Learning what a NodB homology domain asks of a two-helix binder

The target is the NodB homology domain-containing protein from Niabella soli, possibly one domain of a longer chain. Domains of this family typically remove acetyl groups from carbohydrates. The binder is a minibinder of 66 residues. Every structure and every change in binding described here is computed, not measured.

Target sequence: MYHNIAPEKDFNTVSLSDFEAQMKYISEHFNPVAADEYIAEIDGANKKRYITVTFDDAYVCLRELVLPIIKKYKVPLIIFVPTHHVGNYNTWDGGAHKTTIMTWEEIKELDQEPLITFGSHGYDHVSFGHITAAVKEKEFRQSKEDLEHQLGKKTEFFAYPFGQLEHREKRDVGYLKKNGYKAAFTTNWSRNNSSANIYALNRIDILPDTGVAGFIDILTRRFQPKFYKQIAKNIVHRLKLK
Starting binder: MTEEEEMKLERIISIILDLIIIAILRYMRMRRKANGEDDDEDDELDAEIKINLDDVMDNLYDLIFN

Here is the predicted structure of the unmutated complex.
């Protein structure tokens, strides 16, 4: 899971050189696949060394900086779009680090690339943990409709804004199914996925400080302290609510 | 310690942590049932249990066959 790419690292921004080295590494040592192929083969994905690469927020870097690199290494992408904020910036991040989101024209141009798939990142980029049923229904439905209207093809995948356990609810699976989504992604930190969590798929965030060595360690080392830290956070959250 | 011995120790630590987590998650699952909470709402909890169990099995396989 990535957000922004630029020549130099910054808030939610991986450096261009680190990103290229990371894409080179997975192209040489893993099998990068589109999200639909990853999901179709999910129970065998680890044995096949499948990786699916995801970007949140649909920033302009995807067309300008990311596309040349993924074409060079033949790495498929899925891009999750907050449809109300298309052509604007990441207003939810408080304004100190403005990052421009692609326009619908730029998204349509990028959609012509066979390596690129789009999914929903909700309508207004809001937390799903504390919104009304009516707002939640609109977030799932309107975002899917916006993408399908603009691109002329089905939108099958969703990624939760903020994506941690406190930003989603158990009833969300019913809304995802009702609105025709086939899978949903979270920000729950784990390398492991199966058909058992198809509507709460785990992702690994790639941070500005992850680097190339950190990326390789995440993919190859057996022991991952972040995995156990994530589980501990989830347990504490569940005990506080219940 | 050699790199190989360090990797084996890491696998053993992961198994122990996973088993502790599975025990905690199963206890939370059982407590929810005892409190009359809806079983359909526990699908995420059951998925987390499975993920940790799969990690146990992967680490055991590597220890036995490597």

The site combines a greasy strip with a good deal of positive charge. The target's Phe223, Phe227, Tyr228, Ile231 and Ile235 supply the greasy part, while its Arg168, Lys170, Arg221, Arg222 and Arg238 supply the charge. A loop around the target's Asn192 to Asn197 adds a flatter, polar edge. The binder lays two helices across this surface. In helix 1, Ile13, Leu17, Ile21, Ile24 and Leu25 meet the greasy strip, and Glu10 pairs with the target's Arg221. In helix 2, Glu44, Glu48, Asp55 and Asp58 face target arginines. Each trial below changes the working design, which is replaced only when a variant ranks better.

Does combining Arg32 to Pro, Glu37 to Asn and Ala47 to Glu make the binder–target association less stable? Yes, the association is predicted to be less stable, and the working design stays as it is. Before the change, the binder's Arg32 sits near the target's Lys170 and Lys242, an unhelpful pairing of like charges, Glu37 in the loop makes only slight contact with Lys242, and Ala47 rests against the target's Ala196. Afterwards the model gives no reliable placement, so there are no new contacts to compare. One plausible reason is that proline tends to disrupt a helix, and position 32 lies within helix 1. The three mutations arrive together, so none can be blamed alone.

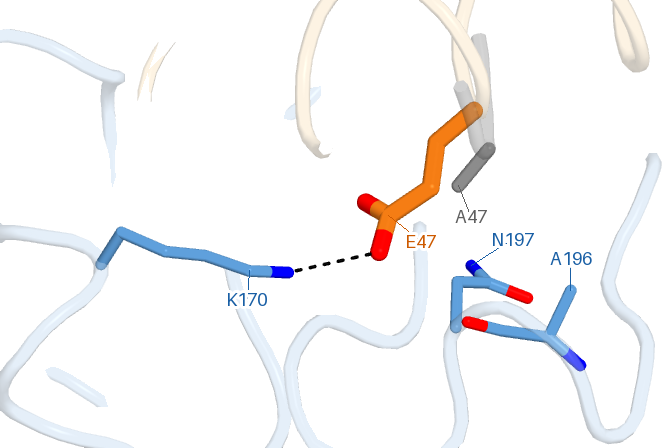
Close-up of the binder's Ala47 to Glu, old side chain gray and new one orange, with the target's Lys170, Ala196 and Asn197 in blue. The close-ups each come from a single predicted structure, whose polar contacts are dashed; the text counts only contacts that most of the models share.

Would you keep the variant with Glu6 to Tyr and Leu17 to Lys, or drop it? Drop it; binding is predicted to suffer. Both positions are on helix 1. Glu6 only grazes the target's Arg221, but Leu17 lies against the target's Phe223 and Tyr228. The variant has no dependable predicted pose. A likely reason is that lysine brings a charge to a spot where leucine was meeting two aromatic rings, though the change at position 6 may also contribute.

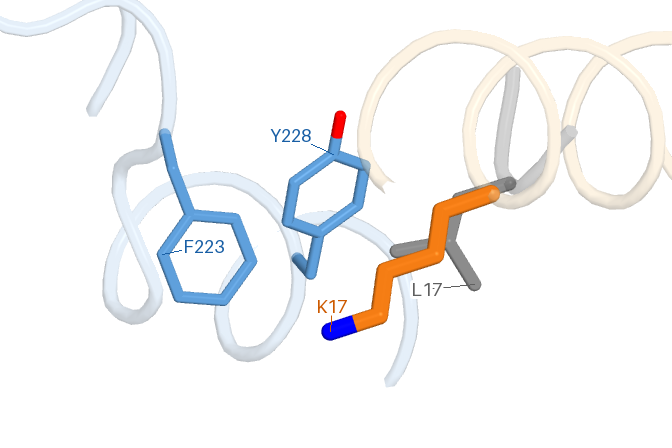
Close-up of the binder's Leu17 to Lys, with the target's Phe223 and Tyr228 drawn.

How should the variant with Glu44 to Tyr and Asp62 to Asn be ranked against the working design in binding the target? Below it, according to the prediction. Both residues are on helix 2. Glu44 forms a salt bridge with the target's Arg168, and Asp62 lightly touches the target's Arg222. The variant's pose cannot be trusted, so its new contacts are unknown. Both mutations remove a negative charge that faces an arginine, which probably counts against the pair.

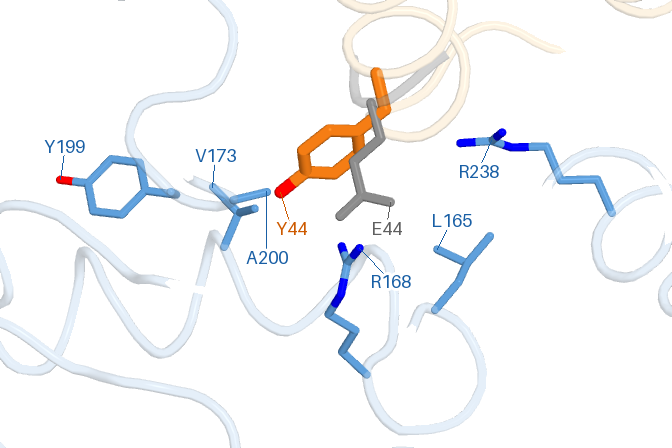
Close-up of the binder's Glu44 to Tyr, with the target's Leu165, Arg168, Val173, Tyr199, Ala200 and Arg238 drawn.

Does changing Met7 to Arg and Arg11 to Tyr make the association less stable? No, it is predicted to become more stable, and both mutations are carried forward. Position 7, near the start of helix 1, has no steady contact with the target before or after. Position 11 lies against the target's Arg222 in both versions. The improvement may come from replacing an arginine that faces another arginine with an uncharged aromatic ring, which can rest on Arg222 without the repulsion. Elsewhere, the binder's Lys50 now settles against the target's Ala196.

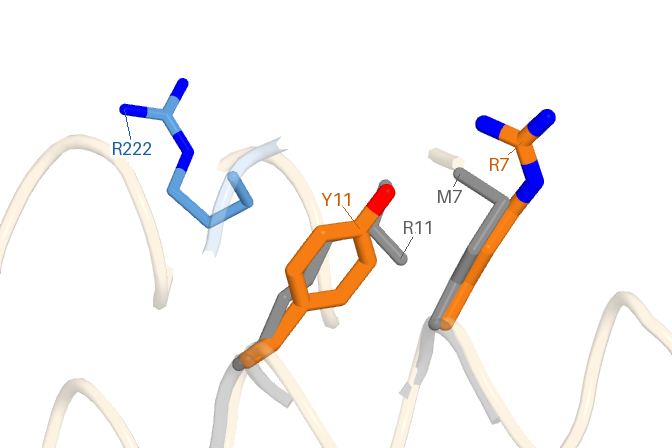
Close-up of the binder's Arg11 to Tyr and Met7 to Arg, with the target's Arg222 drawn.

Would you keep the variant with Asp18 to Ser and Asp55 to Leu, or drop it? Keep it; binding is predicted to improve, and both changes join the working design. On helix 1, Asp18 both hydrogen-bonds to and packs against the target's Tyr228; Ser18 keeps the hydrogen bond but not the packing. On helix 2, Asp55 also hydrogen-bonds to Tyr228, whereas Leu55 turns to the target's Phe227. A nonpolar side chain beside that aromatic ring is a reasonable explanation for the gain. The surroundings shift as well: the binder's Glu44 recovers its salt bridge with the target's Arg168, while Glu10 loses its bridge to Arg221 and Glu48 its bridge to Arg238.

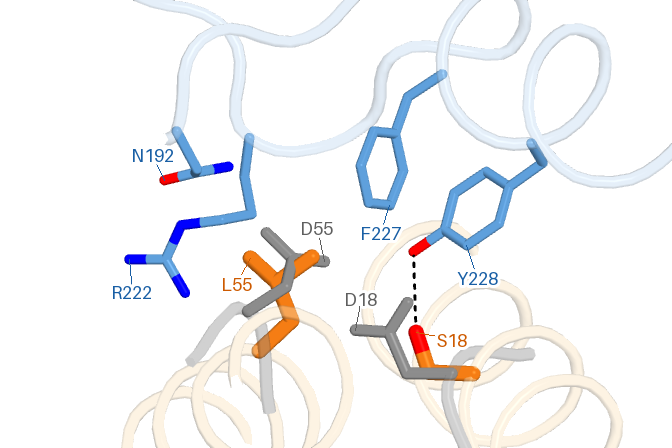
Close-up of the binder's Asp55 to Leu and Asp18 to Ser, with the target's Asn192, Arg222, Phe227 and Tyr228 drawn.

How should the variant with Asn35 to Arg and Asn59 to Ser be ranked against the working design? Above it, by prediction, so both mutations stay. Position 35, at the end of helix 1, has no steady target contact with either residue. On helix 2, Ser59 keeps the hydrogen bond that Asn59 makes to the target's Arg222 but gives up some packing there. Those local changes do not explain a gain. What does appear elsewhere is the salt bridge between the binder's Glu10 and the target's Arg221, along with contact between Leu55 and Arg222.

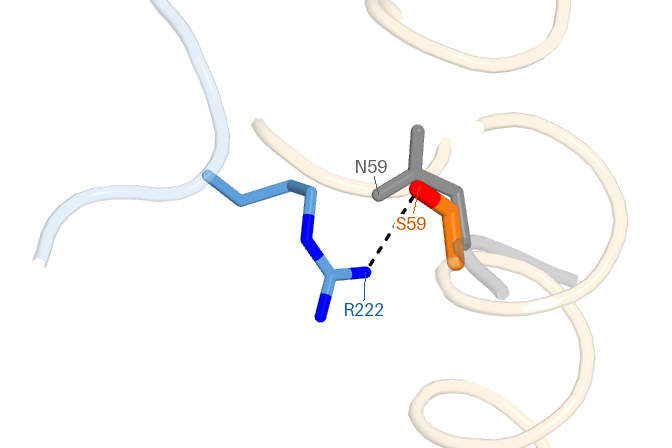
Close-up of the binder's Asn59 to Ser, with the target's Arg222 drawn.

Does changing Ser18 to Trp and Glu44 to Gln make the association less stable? Yes, much less stable in the prediction, and neither change is kept. Ser18 hydrogen-bonds to the target's Tyr228. Glu44 now does a lot of work, with salt bridges to the target's Arg168 and Arg238 and packing against Ala200. The variant yields no pose worth reading in detail. Tryptophan is far bulkier than serine and may not fit in the space at position 18, but the trial cannot separate that from the loss of charge at position 44.

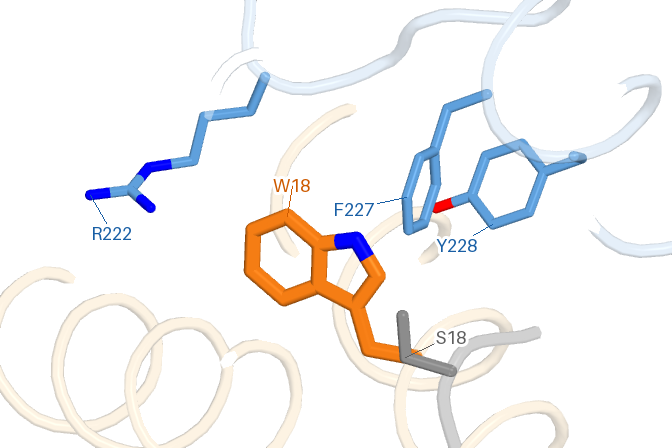
Close-up of the binder's Ser18 to Trp, with the target's Arg222, Phe227 and Tyr228 drawn.

Would you keep the variant with Glu10 to Met, Ile13 to Phe and Leu45 to Glu, or drop it? Drop it; binding is predicted to suffer badly. On helix 1, Glu10 bridges to the target's Arg221 and rests on Phe223, which Ile13 also covers. On helix 2, Leu45 packs against the target's Arg238. None of these contacts can be followed into the variant, whose placement is uncertain. Methionine carries no charge to pair with Arg221, which is one likely cost among three simultaneous changes.

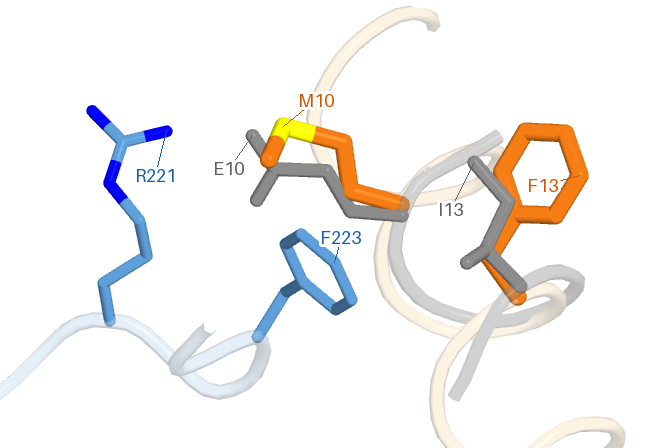
Close-up of the binder's Glu10 to Met and Ile13 to Phe, with the target's Arg221 and Phe223 drawn.

How should the variant with Ser14 to Glu and Glu44 to Tyr be ranked against the working design? Far below it, the prediction says, and the working design is unchanged. This time the new contacts can be read. At position 14 on helix 1, the backbone hydrogen bond to the target's Tyr228 disappears, and Glu14 lies against Arg222 instead. At position 44, tyrosine hydrogen-bonds to the target's Asn234 and packs on Arg238, but both salt bridges are gone. An uncharged ring cannot replace them, which probably matters. The binder's Ala47 also leaves the target's Ala196 and Asn197, and Asp40 leaves Val173.

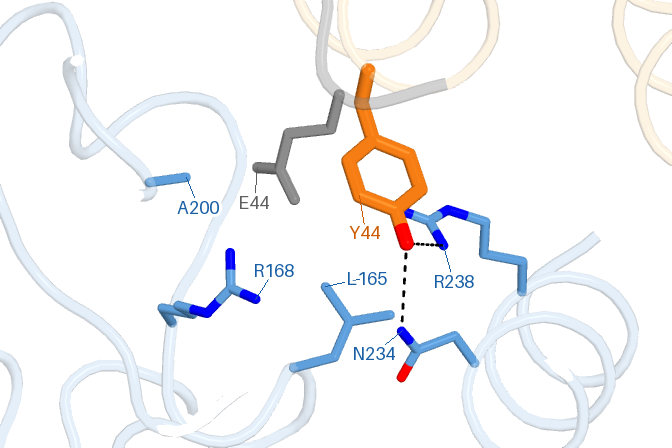
Close-up of the binder's Glu44 to Tyr, with the target's Leu165, Arg168, Ala200, Asn234 and Arg238 drawn.

Does changing Asp40 to Ser, on its own, make the association less stable? No, it is predicted to become more stable, and Ser40 is carried forward. Position 40 is at the start of helix 2, where aspartate packs against the target's Val173. Serine keeps that contact, and its side chain adds a hydrogen bond to the backbone of the target's Lys170. The extra hydrogen bond is the likely source of the gain, and with a single mutation the credit belongs to this position.

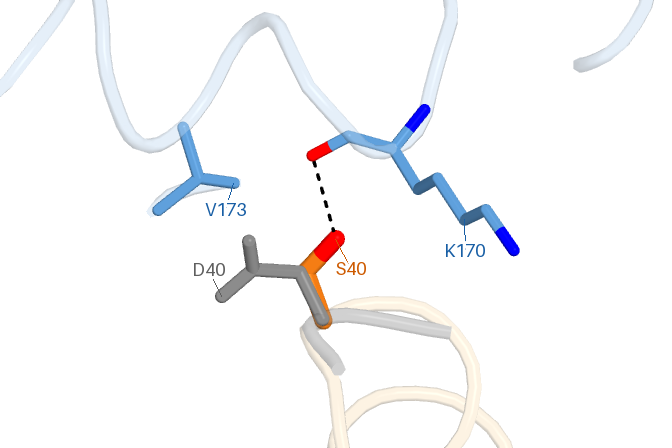
Close-up of the binder's Asp40 to Ser, with the target's Lys170 and Val173 drawn.

Would you keep the variant with Tyr11 to Arg, Asn52 to Lys and Ser59 to Asp, or drop it? Drop it; binding is predicted to be far weaker. Tyr11 lies on the target's Arg222, Asn52 on Phe227, and Ser59 hydrogen-bonds to Arg222. No trustworthy pose replaces this arrangement. Arg11 brings back a positive charge opposite Arg222, a probable penalty, although the other two changes may share in the loss.

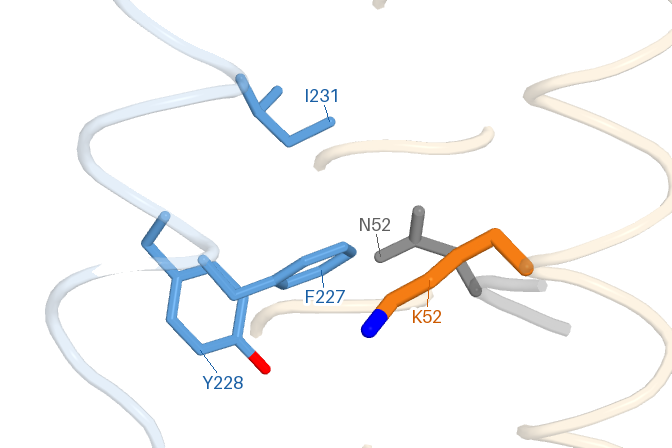
Close-up of the binder's Asn52 to Lys, with the target's Phe227, Tyr228 and Ile231 drawn.

How should the variant with Lys33 to Val and Asp58 to Glu be ranked against the working design? Below it, as predicted, so neither mutation is kept. Position 33 on helix 1 has no steady target contact before or after. On helix 2, residue 58 makes the same backbone hydrogen bond to the target's Arg222 as either Asp or Glu. The visible losses are elsewhere: the binder's Asp39 gives up its salt bridge with the target's Lys170, and Ser40 gives up its contacts with Lys170 and Val173. Asp42 gains contacts with Lys170 and Arg238. Why these mutations should cause that shift is not clear from the contacts.

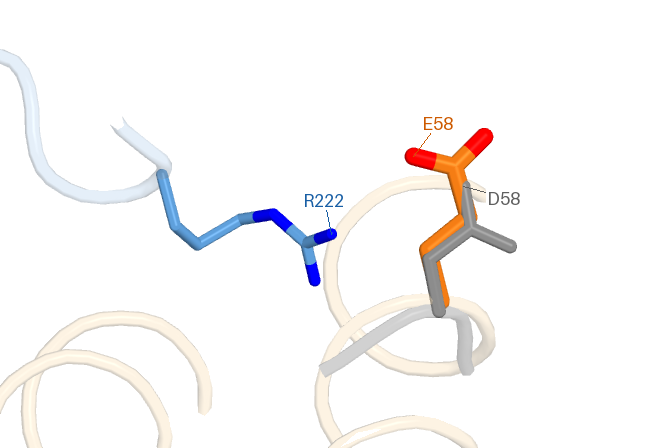
Close-up of the binder's Asp58 to Glu, with the target's Arg222 drawn.

Does changing Arg31 to Lys and Asp58 to Glu make the association less stable? No, predicted stability is about the same, and the working design stays in place. Position 31 on helix 1 does not steadily touch the target with either residue, and Glu58 again keeps the backbone hydrogen bond to the target's Arg222. Both swaps preserve charge, which fits the lack of change. The result also suggests, without proving it, that Glu58 is not the main problem in the variant that paired it with Val33.

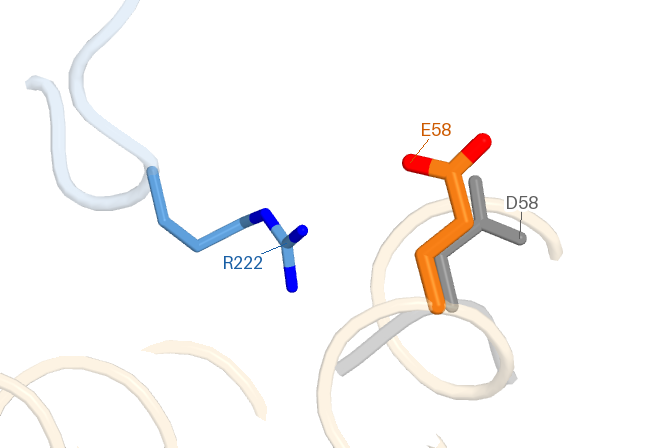
Close-up of the binder's Asp58 to Glu, here tested beside Arg31 to Lys, with the target's Arg222 drawn.

Would you keep the variant with Glu10 to Lys, Leu17 to Ile and Asp39 to Ser, or drop it? Drop it; the predicted loss of binding is large. Lys10 has no salt bridge with the target's Arg221 and only brushes Phe223. Ile17 keeps Tyr228 but loses Phe223, and Ser39 in the loop loses the salt bridge to Lys170. A new bridge from the binder's Glu48 to the target's Arg238 does not make up for this. Placing a positive lysine near Arg221 is a likely contributor, but the three effects cannot be separated.

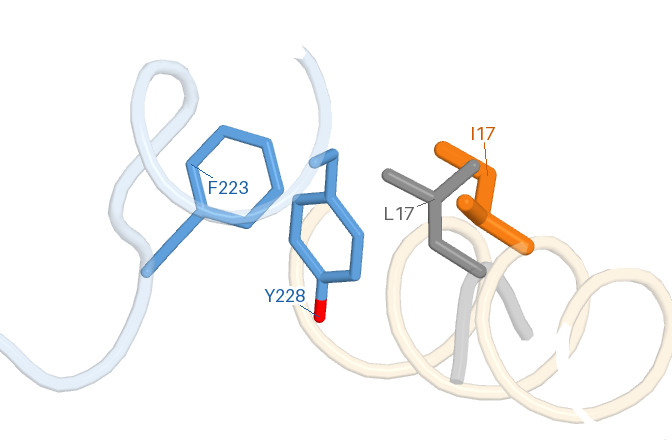
Close-up of the binder's Leu17 to Ile, with the target's Phe223 and Tyr228 drawn.

How should the variant with Ile24 to Ala and Asp62 to Pro be ranked against the working design? Far below it, by prediction. On helix 1, Ile24 packs against the target's Ile235, and the smaller alanine scarcely reaches it. On helix 2, Asp62 forms a salt bridge with the target's Arg222, and Pro62 has no steady contact. Lost greasy contact at position 24 is a sensible partial explanation, with the lost charge pair at 62 tested at the same time.

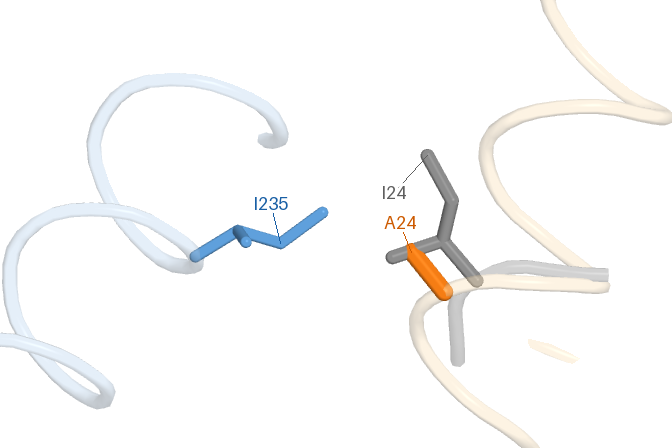
Close-up of the binder's Ile24 to Ala, with the target's Ile235 drawn.

Does changing Lys8 to Arg, Ile21 to Ser and Asp38 to Tyr make the association less stable? No, it is predicted to become more stable, and all three mutations are kept. Positions 8 and 38 have no steady target contact in either version. On helix 1, Ile21 packs on the target's Tyr228 and Ile231; Ser21 keeps only Ile231. On helix 2, the binder's Glu41 trades its salt bridge with the target's Arg238 for one with Lys170. These contacts do not account for the gain, so it should not be credited to serine.

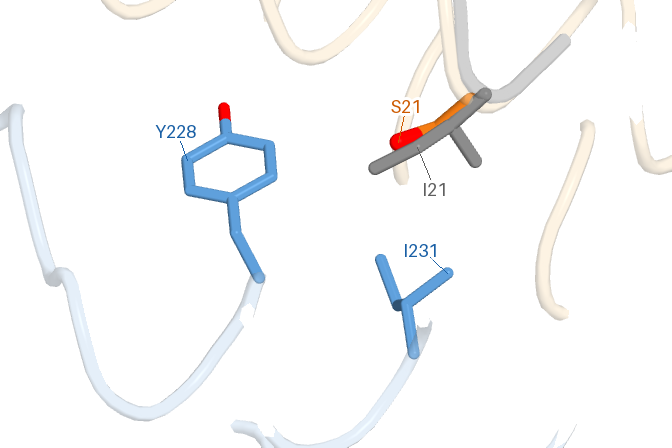
Close-up of the binder's Ile21 to Ser, with the target's Tyr228 and Ile231 drawn.

With the trials complete, this working design is the best overall, and it is predicted to bind far better than the starting binder.

Final binder: MTEEEERRLEYIISIILSLISIAILRYMRMRRKARGEYDSEDDELDAEIKINLDLVMDSLYDLIFN

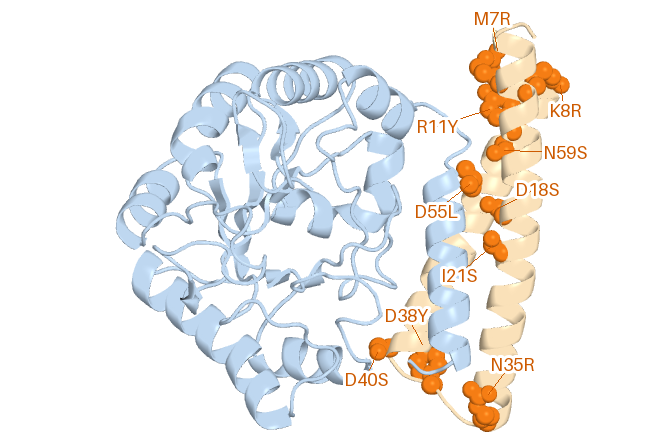
The whole final complex, target pale blue and binder pale orange, with the side chains that differ from the start shown as orange spheres.

What does this target want from a binder? The predictions favor a greasy face on helix 1, with Ile13, Leu17, Ile24 and Leu25 set against the target's Phe223, Tyr228 and Ile235. Charge at position 17 or a shortened side chain at 24 appears only in variants that rank worse. Position 21 seems more tolerant, since serine is accepted there in a winning group. Negative charge is favored where the target is positive: Glu10 toward Arg221, Glu44 toward Arg168 and Arg238, and Asp62 toward Arg222. Every variant that removes one of these charges ranks worse, though always with other changes alongside.

Position 11 appears to prefer tyrosine to arginine beside the target's Arg222, and position 18 a small polar residue near Tyr228. Leucine at 55 belongs to a winning pair, so its own share is unproven. The clearest single lesson is Ser40, whose side chain reaches the backbone of Lys170. The predictions advise against positive charge facing the target's arginines, bulk at position 18, and proline at position 32 or 62, the proline warnings being tentative because each was tried only in a group.